Scientist: The target is acyl carrier protein from Pseudomonadota, which carries growing acyl chains during biosynthesis. Where does our nanobody sit?

Colleague: Mainly along the target's helix from Ser42 to Gln54 and the loop after it. These structures and outcomes are all computed, not measured, so real binding may differ.

Scientist: Here is the target: MTIDIDELKNLILDAAEKEEPDGGISPDEVLFGEESRLDLDSIDALQISMAIQQRYGIRLSDSKETRRAMASLQSLAAFLSQ

And the starting nanobody: QVQLQESGGGLVQAGGSLRLSCAASGTLSSLFLMGWYRQAPGKERELVASIFLDYFINYADSVKGRFTISRDNAKNTVYLQMNSLKPEDTAVYYCAVLLLSAGGPRGRTYYWGQGTQVTVSS

Backbone model:
Amino acid sequence: MTIDIDELKNLILDAAEKEEPDGGISPDEVLFGEESRLDLDSIDALQISMAIQQRYGIRLSDSKETRRAMASLQSLAAFLSQ
Amino acid sequence: QVQLQESGGGLVQAGGSLRLSCAASGTLSSLFLMGWYRQAPGKERELVASIFLDYFINYADSVKGRFTISRDNAKNTVYLQMNSLKPEDTAVYYCAVLLLSAGGPRGRTYYWGQGTQVTVSS
């Protein structure tokens, strides 16, 4: 299954109630932490994980998998692809 | 229904340390956030630290560099290591669990512990 990265981006921004930053979000850009432009916090991570579960039926409950999957749009799309 | 069991509060001199812990049990969904809030006399309850899974962490500015939150997901237990304590940290500290409602990410339900008193003397 191919994941639409633009759809995934919009799902993340909507769940976190954030606007898209200038120039858009590149697929390999980090999503969390001090290097990220998105200023996402732990509540945003919870909300994004729930939105992903609702949209794609995939539970992000393992810390190691979630940390790896949520590093960028590209890593998340790869994780969600079956 | 979620039950929270807190421990670790007490009286400590400024510059000292305390470690709080809180175990969550009951009807928990697979995805929930844990955290610590505090309330001083005459003030609103405020966030101290929150953690999702054991990786996504946030701190209030007033405690950054002094407090460390951690979580044992197997035990559904959250910890708060409080170092370099100041009289301004004196408050009742509440363990919290945040669940999102079935109505989507904007629906939030908080469960609270009984609170534990932390008193920092000068």

Numbering runs sequentially along each chain, without an antibody scheme, and every swap is in the binder. Is Phe52→Leu + Phe56→Trp predicted to weaken binding?

Colleague: Yes, it is. In CDR2, Leu52 no longer reaches target Ser49, and Trp56 loses target Ser42 and Thr66. The original rings probably fit this surface better.

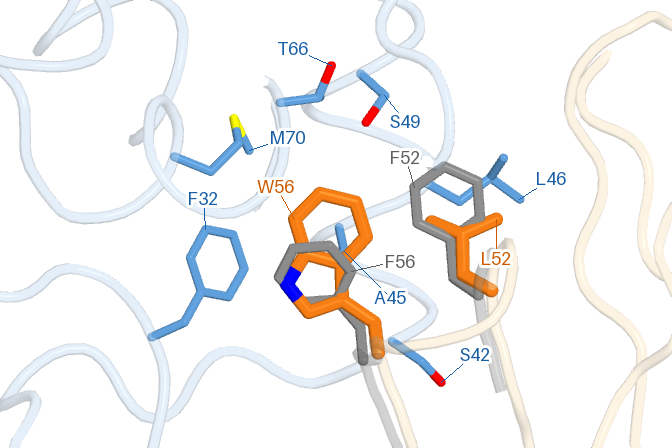
Phe52→Leu + Phe56→Trp near target Ala45, Ser49 and Met70, with old side chains gray, new ones orange and target residues blue. Throughout, dashed lines are the polar contacts of just the one model drawn; the text counts only contacts that most of the models share.

Scientist: Is the Leu31→Pro + Ile51→Phe + Arg108→Gln variant a stronger predicted binder than the starting design?

Colleague: No, weaker. In CDR1, Leu31 lies against target Ser49, Met50 and Ser61, while the compact proline keeps only Met50. The other positions merely graze the target either way.

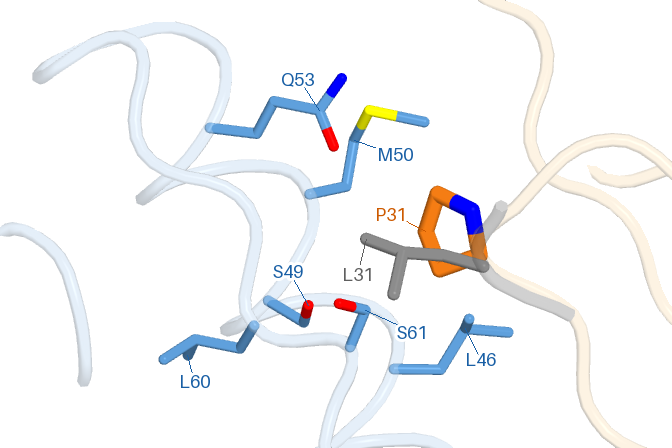
Leu31→Pro beside target Ser49, Met50 and Ser61.

Scientist: Tyr55→Gln + Phe56→Ser: keep or toss?

Colleague: Toss; predicted binding is far worse, with no reliable pose. Tyr55 rests on target Arg67, and Phe56 on a patch including target Phe32, Ala45 and Met70. Smaller polar groups presumably cannot replace that packing.

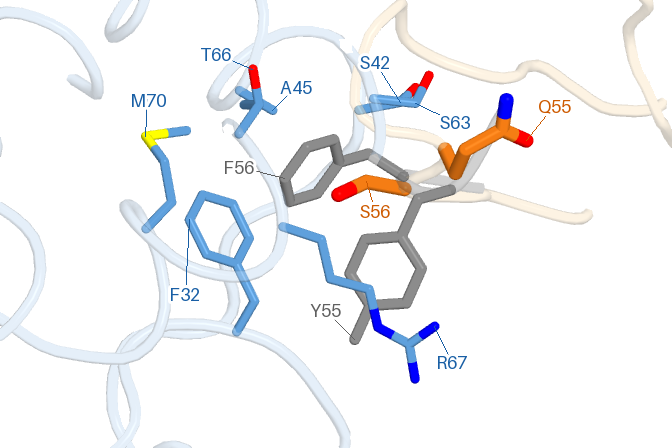
Tyr55→Gln + Phe56→Ser overlaid on the earlier pose, near target Phe32, Arg67 and Met70.

Scientist: Does Ser30→Tyr + Leu31→Tyr + Arg106→His weaken modelled binding?

Colleague: No, it strengthens it, so all three carry forward. Both tyrosines hydrogen-bond to the backbone of target Leu60, and Tyr31 extends its packing to target Leu46 and Gln53. That may outweigh CDR3 position 106 trading a salt bridge with target Glu17 for packing on Ala15 and Glu17.

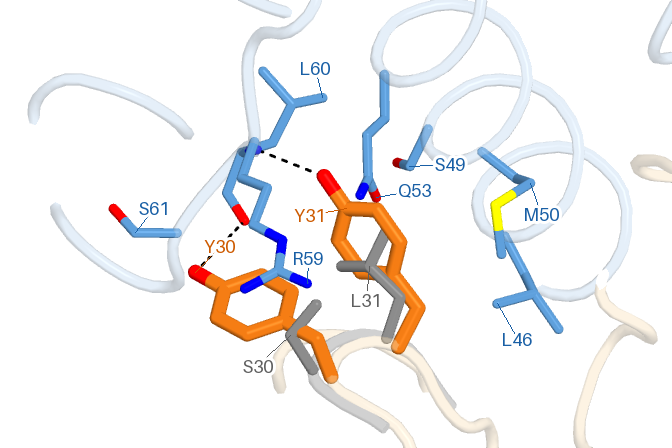
Ser30→Tyr + Leu31→Tyr near target Leu46, Gln53 and Leu60.

Scientist: Is the Ser50→Asp + Tyr55→Phe variant predicted to bind more strongly than the best design so far?

Colleague: Yes, and both swaps stay. In CDR2, Asp50 preserves the hydrogen bond to target Ser42. Phe55 still lies against target Asp62 and Arg67 but loses a hydrogen bond to the target's Ser61 backbone. These contacts don't explain the gain.

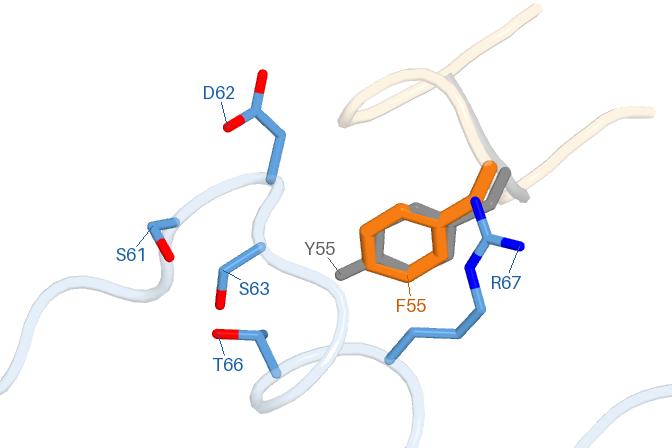
Tyr55→Phe beside target Ser61, Asp62 and Arg67.

Scientist: Keep or toss Tyr30→Arg + Arg108→Phe?

Colleague: Toss; expected binding worsens. Arg30 gives up the bond to target Leu60 and puts a positive charge beside target Arg59, which probably repels it. Position 108 remains peripheral.

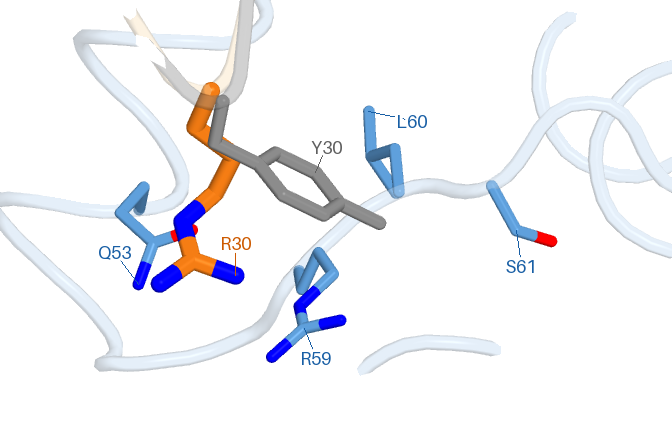
Tyr30→Arg near target Arg59 and Leu60.

Scientist: Does Phe56→His + Pro105→Tyr weaken predicted binding?

Colleague: Yes, greatly, and the pose shifts. The more polar His56 leaves target Ala45 and Met70 for Asp41 and the Leu40 backbone. Tyr105 packs against target Gln47, which proline only brushed, but binder Tyr31 loses target Leu46 and Ser49.

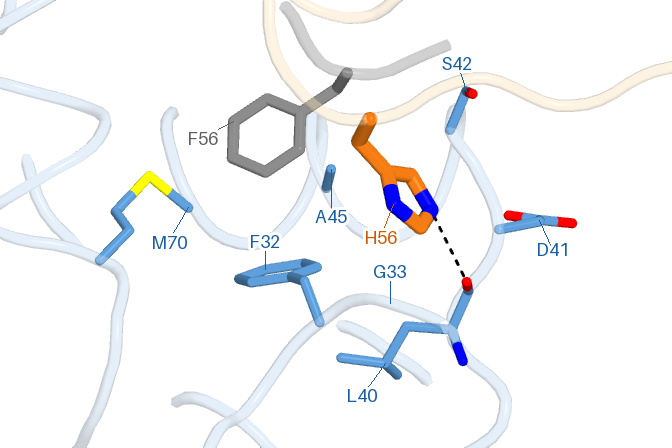
Phe56→His among target Phe32, Leu40, Asp41 and Met70.

Scientist: Is the Phe55→Gly + Phe56→Leu variant a stronger binder in the model?

Colleague: No, far weaker, and no dependable pose emerges. Glycine has no side chain to lay against target Arg67, and leucine lacks the flat ring that met target Phe32. Either loss could be responsible.

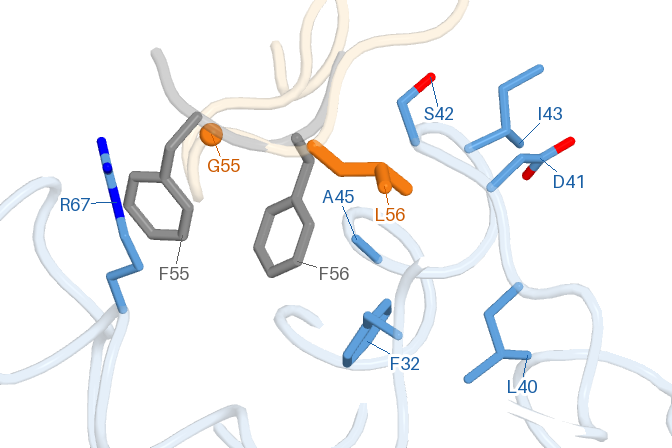
Phe55→Gly + Phe56→Leu overlaid on the earlier pose, near target Phe32, Ala45 and Arg67.

Scientist: Tyr31→Ser + Leu33→Thr: keep or toss?

Colleague: Toss; predicted binding falls sharply. Ser31 hardly reaches the target helix that tyrosine covered and loses the bond to Leu60. Also in CDR1, Thr33 touches target Leu46 instead of Ser42 and Ile43. Both seem too small and polar here.

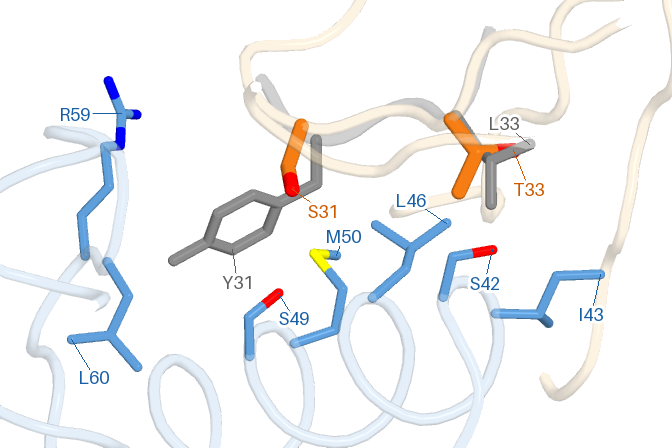
Tyr31→Ser + Leu33→Thr near target Ile43, Leu46 and Met50.

Scientist: Is Tyr31→Asn + Leu33→Val expected to weaken binding?

Colleague: Yes. Asn31 offers just a hydrogen bond to target Ser49 in place of broad packing, and the shorter Val33 gains target Leu46 but loses Ile43. A polar contact seems a poor substitute for covering these hydrophobic side chains.

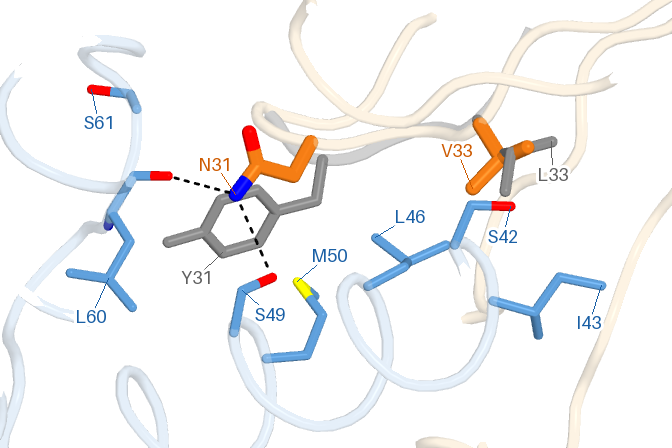
Tyr31→Asn + Leu33→Val near target Ile43, Leu46 and Ser49.

Scientist: Is the Tyr31→Ile + Tyr110→Trp variant a stronger predicted binder than the best design so far?

Colleague: No, about equivalent, so it isn't adopted. Ile31 loses the bond to target Leu60 but still covers Leu46, Ser49 and Met50. In CDR3, Trp110 settles against target Ile43, which tyrosine only skimmed. Hydrophobic coverage may suffice at 31, or the tryptophan may compensate.

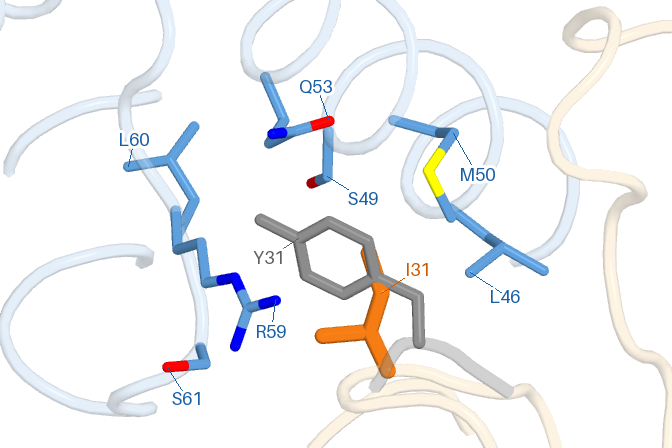
Tyr31→Ile against target Leu46, Ser49 and Met50.

Scientist: What about Asn58→Asp + Leu99→Met, keep or toss?

Colleague: Keep both; predicted binding improves. In CDR2, Asn58 only packed against target Asp41, whereas Asp58 adds hydrogen bonds to the side chain and backbone of target Ser42. Those plausibly outweigh having a like charge near Asp41. CDR3 position 99 makes no lasting target contact with either residue.

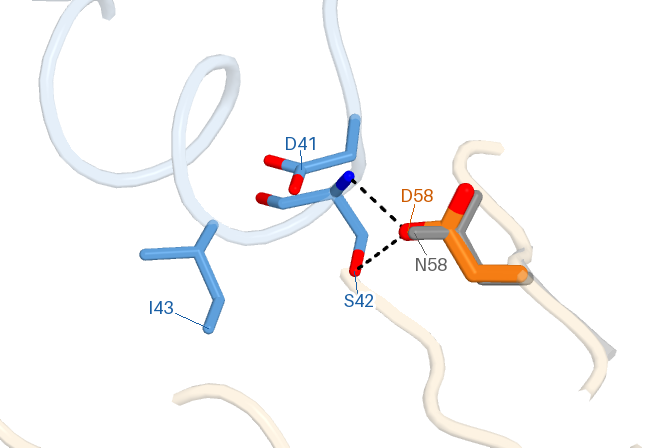
Asn58→Asp beside target Asp41 and Ser42.

Scientist: Does Phe52→Lys + His106→Ile weaken computed binding?

Colleague: Yes, severely. Lys52 keeps target Leu46 but loses Ala45 and Ser49, and its charge probably suits this largely nonpolar spot poorly. Ile106 loses the histidine's packing and its hydrogen bond to target Glu17.

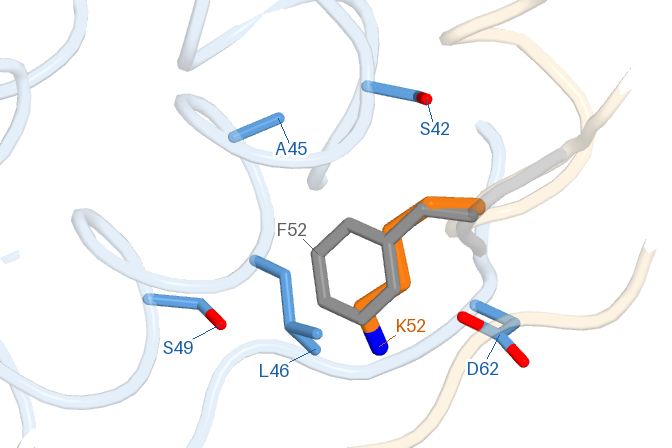
Phe52→Lys near target Ala45, Leu46 and Ser49.

Scientist: Is the Leu33→Gly + Leu100→Glu variant expected to bind more strongly?

Colleague: No, more weakly. Gly33 gives up target Ser42 and Ile43. In CDR3, Leu100 spans target Leu46, Gln47 and Met50, while glutamate holds only Met50. Both swaps strip hydrophobic cover from the helix, the likely cost.

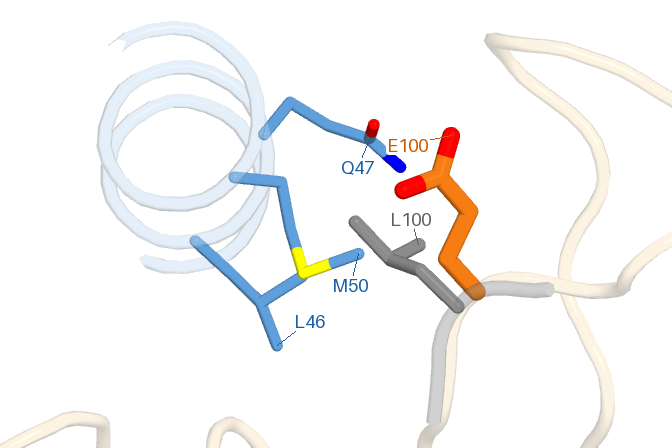
Leu100→Glu beside target Leu46, Gln47 and Met50.

Scientist: Tyr30→Trp + Phe52→Leu: keep or toss?

Colleague: Toss; modelled binding worsens. Trp30 spreads onto target Met50, Gln53 and Ser61 but forfeits the bond to Leu60, and Leu52 again falls short of target Ser49. The wider packing apparently doesn't make up for the losses.

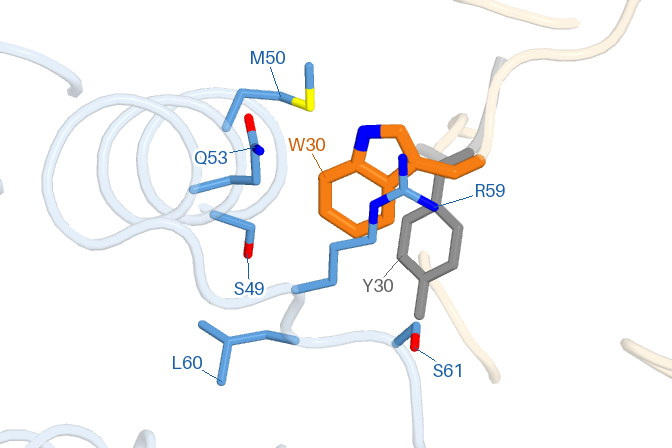
Tyr30→Trp near target Met50, Gln53, Arg59 and Leu60.

Scientist: Does Tyr31→Leu + Asp58→Asn weaken predicted binding?

Colleague: Yes, it does. Both restore starting residues. Leu31 loses target Leu46, Gln53 and the bond to Leu60, while Asn58 loses the hydrogen bonds to target Ser42. That fits the earlier gains without separating the two positions.

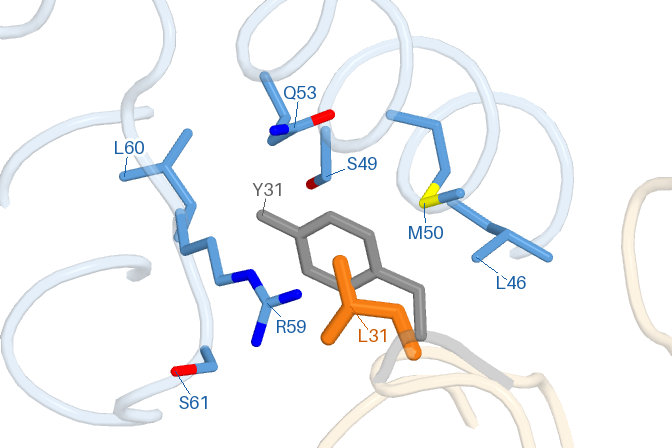
Tyr31→Leu near target Leu46, Gln53 and Leu60.

Scientist: Is the Tyr31→Glu + Leu98→Val + Leu100→Ile variant a stronger predicted binder?

Colleague: No, weaker. Glu31, like asparagine, keeps only a hydrogen bond to target Ser49. In CDR3, the shorter Val98 loses target Ile43 and scarcely meets Leu46, and Ile100 loses target Gln47. Thinner packing along the helix probably explains it.

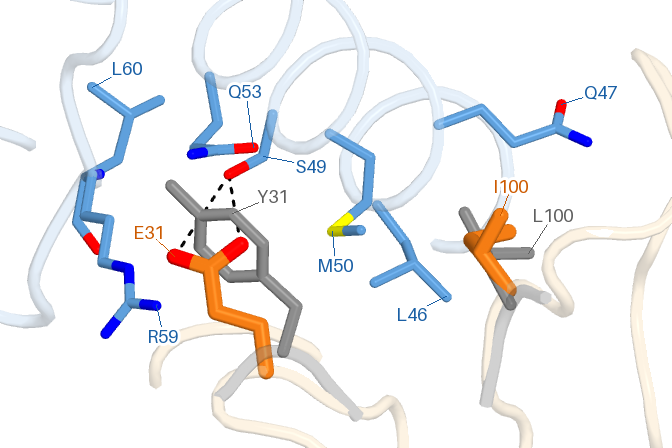
Tyr31→Glu + Leu100→Ile near target Leu46, Gln47, Ser49 and Met50.

Scientist: Which design comes out best overall?

Colleague: The one carrying Ser30→Tyr + Leu31→Tyr + Ser50→Asp + Tyr55→Phe + Asn58→Asp + Leu99→Met + Arg106→His. It is predicted to bind far better than the start, with a confidently modelled interface.

Its sequence is: QVQLQESGGGLVQAGGSLRLSCAASGTLSYYFLMGWYRQAPGKERELVADIFLDFFIDYADSVKGRFTISRDNAKNTVYLQMNSLKPEDTAVYYCAVLMLSAGGPHGRTYYWGQGTQVTVSS

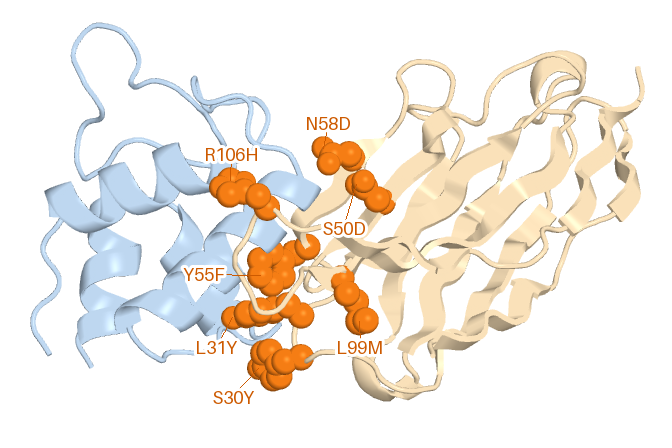
The final complex, target pale blue and binder pale orange, with side chains that differ from the start as orange spheres.

Scientist: So what does this target want from a binder?

Colleague: Swaps always came in groups, so individual roles are inferences. The predictions favor hydrophobic cover over the target's Ile43, Ala45, Leu46 and Met50, supplied by binder Leu33, Phe52, Leu98, Leu100 and a bulky residue at 31, preferably tyrosine, perhaps isoleucine. They also favor binder Phe56 against target Phe32 and Met70, with an aromatic ring at 55 over target Arg67.

Around that core, they favor hydrogen bonds from binder Tyr30 and Tyr31 to the target's Leu60 backbone, from binder Asp50 and Asp58 to target Ser42, and from binder His106 to target Glu17. They argue against small or charged residues in the core, replacing binder Phe52 or Phe56, and placing a positive charge beside target Arg59.